A phenylalanine on the target's first helix stood out at this site, surrounded by side chains from three helices of the starting 89-residue minibinder. The target was a Brassica non-specific serine/threonine protein kinase, possibly just one domain of it.

Target sequence: MNLISHFAYFVMQTLLKLVSDCSAVALNPSKKETASESPLKVALFSLAKMCSNRQICRQFVKSSELFWVIARLNHSPETNIAHYASVIAAKVGGDS

Starting binder: MAKDFDDISEEEVIEISAQIFKANGKKGFKKKIKEAMANAKGYKKKEDFIKVLKKVIKLIDKYAKSLSSSEKKDFKDVFKEAIKEIKKA

Every structure and binding outcome here was computed, and nothing was measured. Each design was made from the best one so far, which I'll call the reference, and all mutations were in the binder.

The first design carried V52→T in helix 3, where valine lay against the target's L3, H6 and F7. In the prediction, this was a neutral change. Threonine kept those neighbors and hydrogen-bonded to the backbone of target L3, perhaps only repaying the cost of taking its hydroxyl out of water. It was not kept.

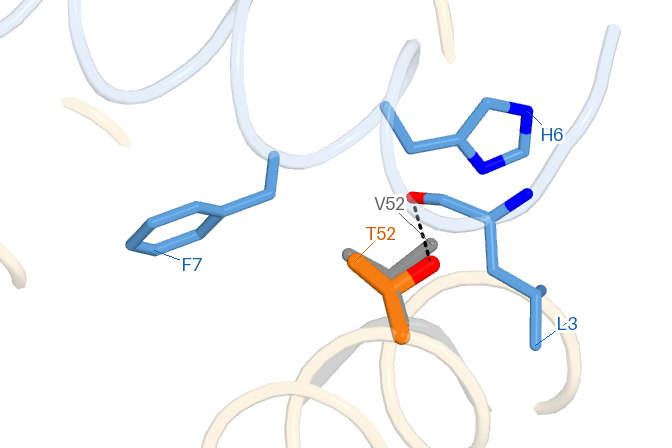
V52→T beside target L3, H6 and F7, with the old side chain gray, the new one orange and target residues blue. In every panel, a dashed line is a polar contact in that particular model; a bond that most other predictions lack is treated as absent in the text.

Next came K32→Y in helix 2, replacing a lysine that touched target L18 and formed a salt bridge with target D21. The effect on predicted binding was favorable. Tyrosine lay along the target's T14, K17 and L18 and hydrogen-bonded to D21, so it probably covered more surface while still offering the acid a partner. This became the reference.

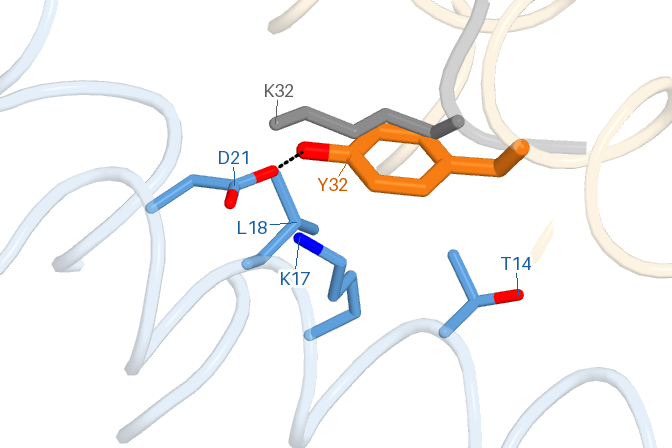
K32→Y with target T14, K17, L18 and D21.

V52→T was then tried on that background, where valine still met the target's L3, H6 and F7. Modelled binding stayed where it was, and so did the reference. Threonine retained only the L3 contact, suggesting that the others contributed little.

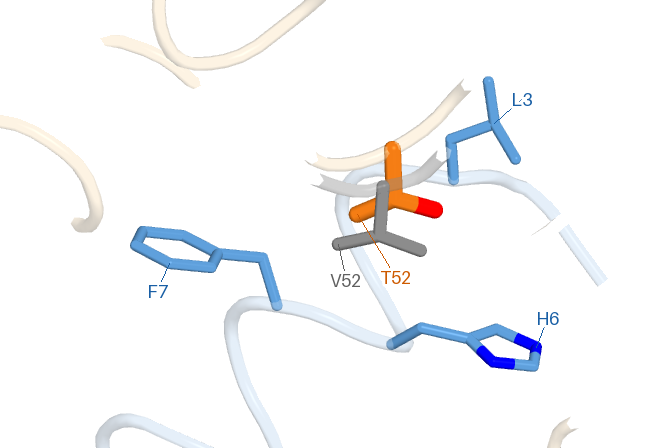
V52→T with target L3, H6 and F7.

Another design combined F5→Y, D6→H, V13→L and A23→E. In the binder's opening loop, F5 sat among target A8, Y9, M12, I56, C57 and F60, and D6 hydrogen-bonded to target S5. In helix 1, V13 touched target F7, A8 and V11, and A23 met target P39 and V42. As a result of these mutations, predicted affinity decreased. The helix positions kept their partners, but histidine made no lasting contact and tyrosine only grazed target N53 and I56. A hydroxyl may have suited that greasy pocket poorly, though it was not tested alone.

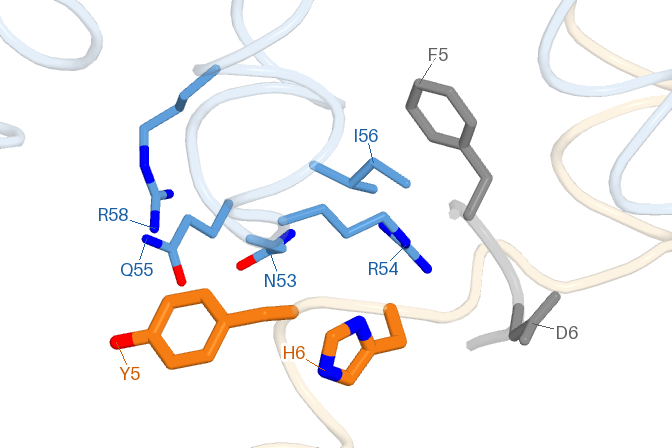
F5→Y and D6→H near target N53, R54 and I56, with the old binder laid onto the new pose.

Q19→E, I20→V, K51→Q and V56→E went in together. Binder I20 had rested on target T14, L15 and L18, and V56 on target F7, while Q19 brushed target V42 and S46, and K51 brushed target L3. The computed verdict was a large setback. No reliable binding arrangement emerged, leaving no contacts to read. My suspicion fell on the charge placed beside target F7, but the shorter side chain at binder position 20 could also have mattered.

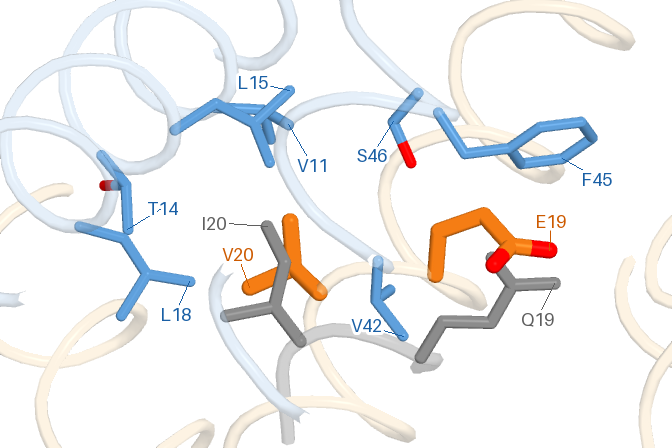
I20→V and Q19→E with target T14, L15, L18, V42 and S46.

The next set was F5→L, I16→N, I20→S and Y32→W. It involved the binder's pocket phenylalanine, the I16 that touched target V11, L15 and M50, and two residues sharing target T14 and L18. The effect on predicted binding was severely detrimental, and the binder could not be placed with confidence. Making both isoleucines polar plausibly stripped helix 1 of hydrophobic surface, although the other mutations could have contributed.

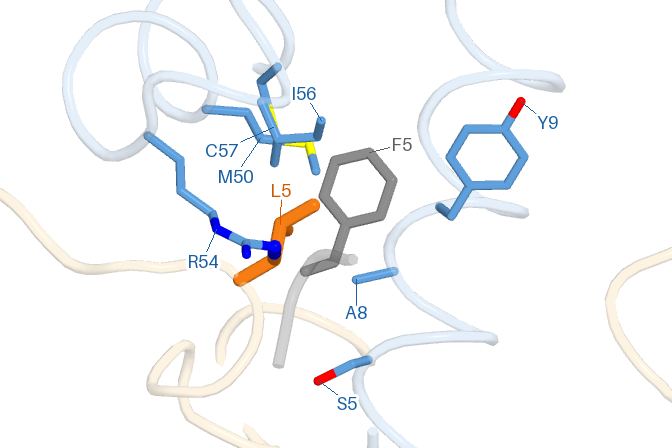
F5→L with target A8, Y9, I56 and C57.

Q19→E was also tried alone, at the glutamine that skimmed target V42 and S46. Here, expected binding stayed about level. Glutamate only grazed V42 and was not kept. By itself, it seemed unlikely to explain the earlier setback that included it.

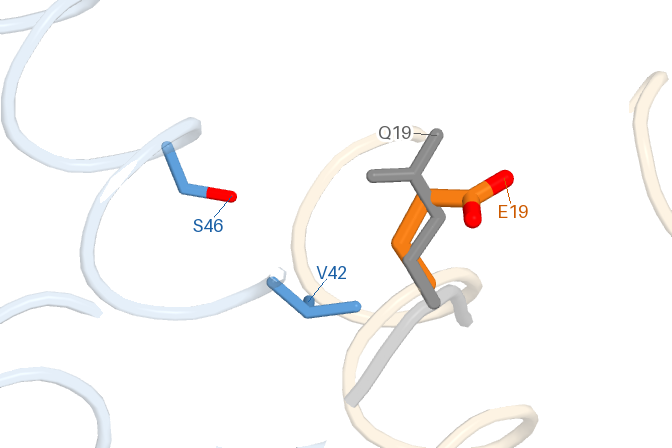
Q19→E with target V42 and S46.

Then came K3→Y, F5→L, L59→W and F79→S. Binder K3 had no regular partner, F5 filled its pocket, L59 touched target I4, and F79 reached target F7 from helix 4. As a result of the set, predicted affinity fell sharply, with no dependable model of the complex. Removing two phenylalanines might have weakened both the interface and the binder's core, but the causes could not be separated.

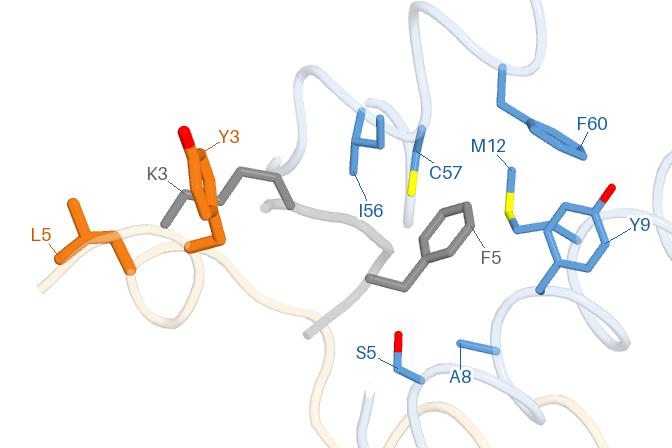
F5→L and K3→Y near target Y9, M12, I56 and F60, with the variant laid onto the earlier design's pose.

Y32→A replaced the tyrosine lying across target T14, K17 and L18 and bonded to D21. In computed terms, it was a major setback. Alanine hardly reached T14 and L18, and binder I16 and I20 lost contacts along the same target helix. New contacts elsewhere, including a salt bridge from binder D7 to target R54, evidently did not compensate. The ring probably supported its neighbors' packing as well as supplying its own.

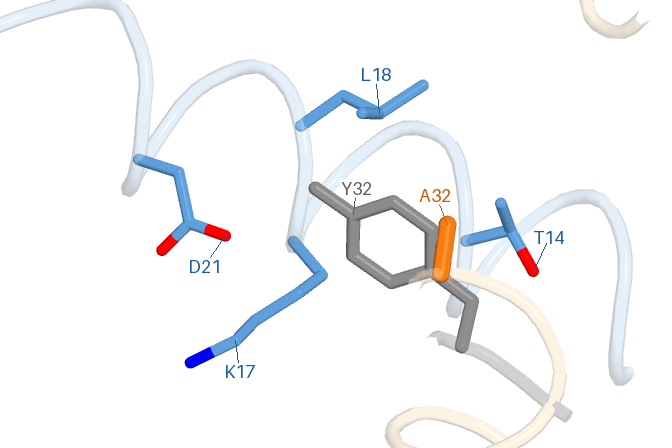
Y32→A with target T14, K17, L18 and D21.

E12→Q, I20→L, V13→L and V56→M followed. Binder E12 had touched target K49 and paired with target R54, I20 lay on target T14, L15 and L18, and both valines met target F7. The effect on modelled binding was strongly detrimental. With no trustworthy placement, I could only infer that losing the charge, reshaping closely fitted side chains, or both had disrupted the interface.

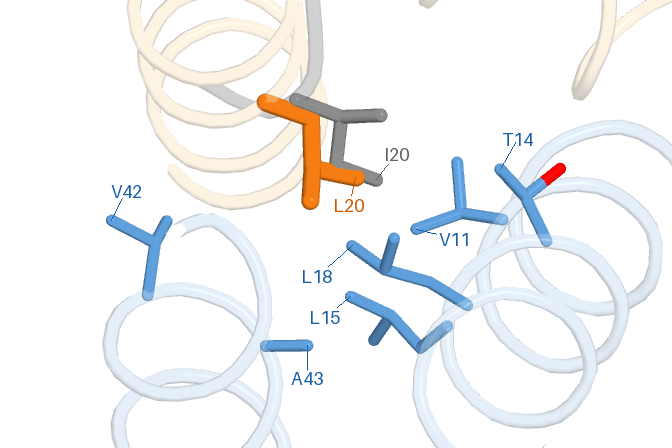
I20→L with target V11, T14, L15 and L18.

K3→F changed the loop lysine that had no settled contact with the target. With this mutation, predicted binding got better. Phenylalanine settled against the target's Y9, I56, Q59 and F60, apparently extending the hydrophobic cluster around binder F5. The design became the reference, carrying both F3 and Y32.

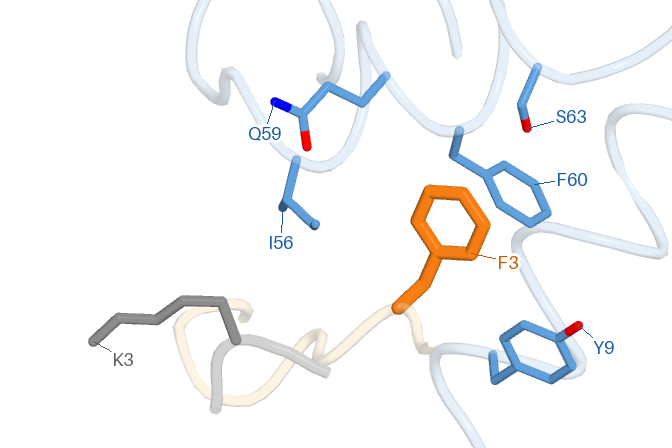
K3→F with target Y9, I56, Q59 and F60, with the old binder laid onto the new pose.

S17→A altered a helix 1 serine that rested against target F7. Predicted affinity held. Alanine made the same contact, so the hydroxyl appeared dispensable, and the reference was unchanged.

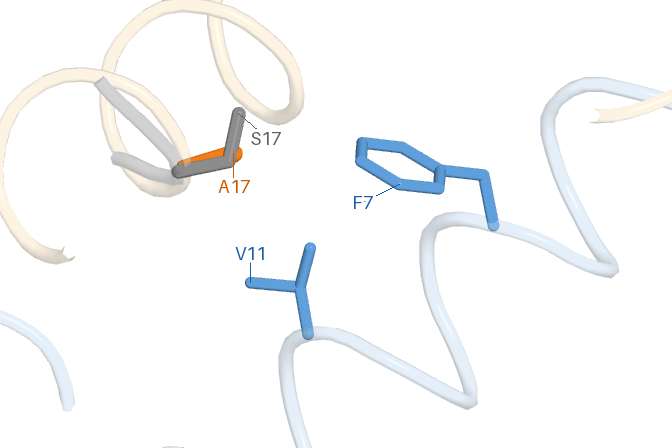
S17→A with target F7 and V11.

A further design combined N24→V, E35→M, K46→Q and V52→T. Binder N24 had touched target P39, E35 formed a salt bridge with target K17, K46 had no stable partner, and V52 met target L3, H6 and F7. Overall, the prediction was a neutral change, and the set was not kept. Valine still touched P39, methionine lay against K17, and threonine retained only F7. Packing may have stood in for the lost salt bridge.

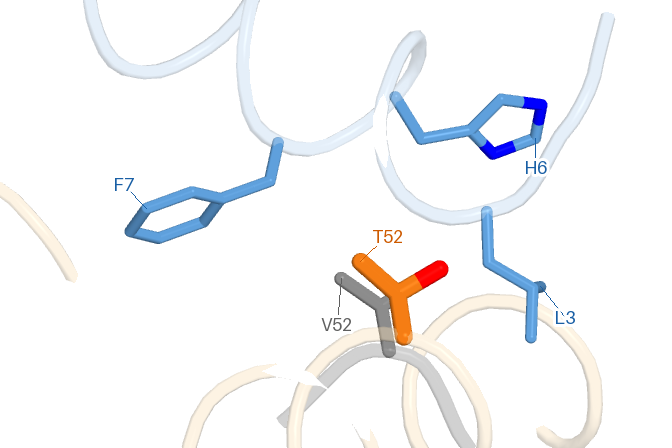
V52→T with target L3, H6 and F7.

I14→H, Q19→M, F29→Y and L59→K came next. Binder I14, F29 and L59 had touched target F7, F10 and I4, respectively, while Q19 skimmed target V42 and S46. The effect on computed binding was neutral, so the reference stood. Histidine made only glancing contacts and lysine no steady ones, but tyrosine stayed on F10 and methionine reached target F45. Either these positions were tolerant or gains offset losses.

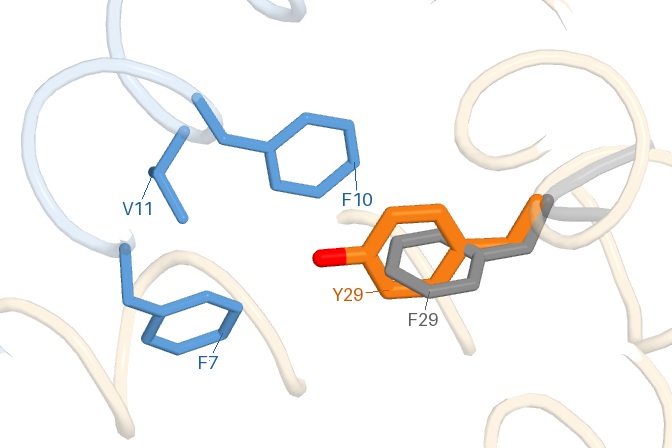
F29→Y with target F7, F10 and V11.

D6→S, I33→V, D48→I and V52→T were then combined. Binder D6 had hydrogen-bonded to target S5, I33 and D48 lightly touched target F10 and L3, respectively, and V52 met target L3, H6 and F7. When it came to this set, predicted binding improved. Isoleucine rested on target H6, while threonine and the neighboring binder L53 met target F7. Serine lost the hydrogen bond, and valine still only brushed F10. The new packing on H6 was a plausible cause, but no mutation could be credited individually. All four entered the reference.

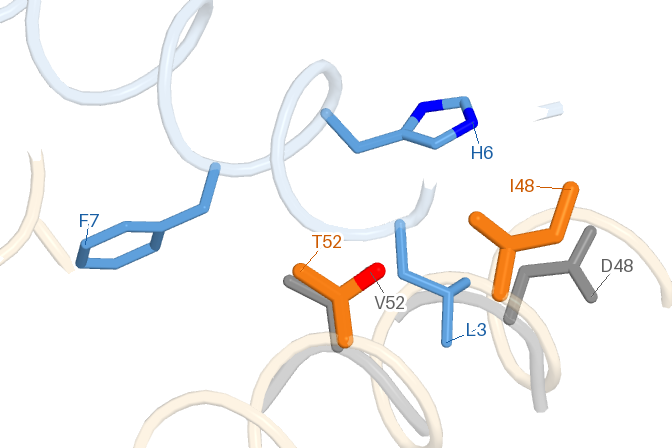
V52→T and D48→I with target L3, H6 and F7.

F3→W enlarged the ring that sat against target Y9, I56, Q59 and F60. Expected affinity held steady. Tryptophan kept those partners and also reached target S63, suggesting that phenylalanine already covered the useful surface. The binder kept F3.

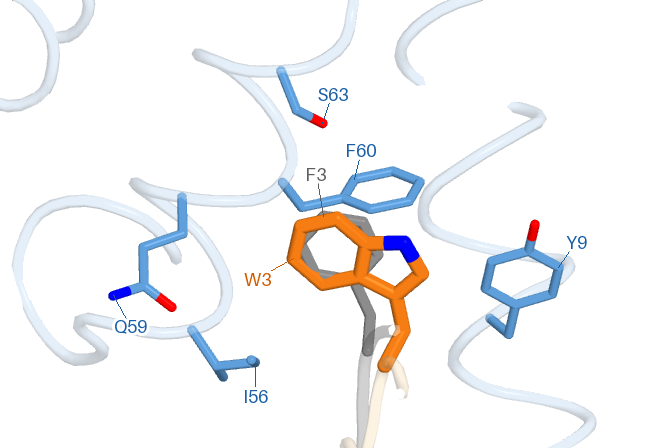
F3→W with target Y9, I56, Q59, F60 and S63.

The best design overall carried K3→F, D6→S, K32→Y, I33→V, D48→I and V52→T. It was predicted to bind far better than the start, with a confidently modelled interface.

Final binder: MAFDFSDISEEEVIEISAQIFKANGKKGFKKYVKEAMANAKGYKKKEIFIKTLKKVIKLIDKYAKSLSSSEKKDFKDVFKEAIKEIKKA

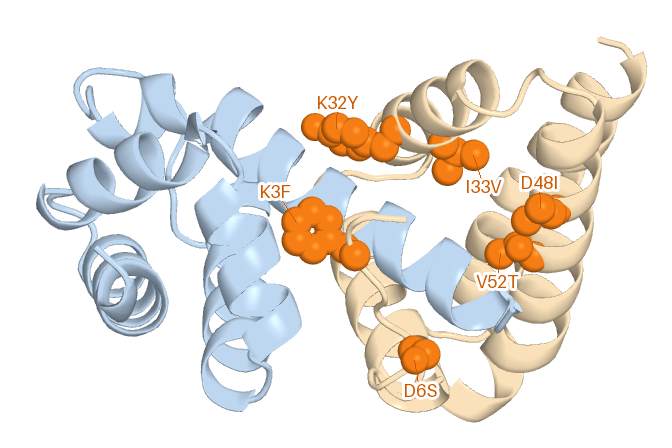
The whole final complex, with the target pale blue, the binder pale orange and side chains that differ from the start as orange spheres.

For this target, the predictions favored aromatic side chains at two separate patches. At one, phenylalanine or tryptophan at binder position 3 joined binder F5 against target Y9, I56 and F60. At the other, tyrosine at binder position 32 covered target T14, K17 and L18 and bonded to D21. Positions 3 and 32 had the cleanest evidence, from single mutations.

Between those patches, the favored designs kept hydrophobic binder residues V13, I16, I20, V56 and F79 along the target's first helix, and binder E12 opposite target R54. Isoleucine at binder position 48 may have helped, while positions 17, 19 and 52 tolerated the small changes tried. The predictions argued most directly against trimming binder Y32 to alanine. Less certainly, since those mutations came in groups, they argued against replacing binder F5, reshaping I20, or putting polar or charged side chains at positions 16, 20, 56 and 79.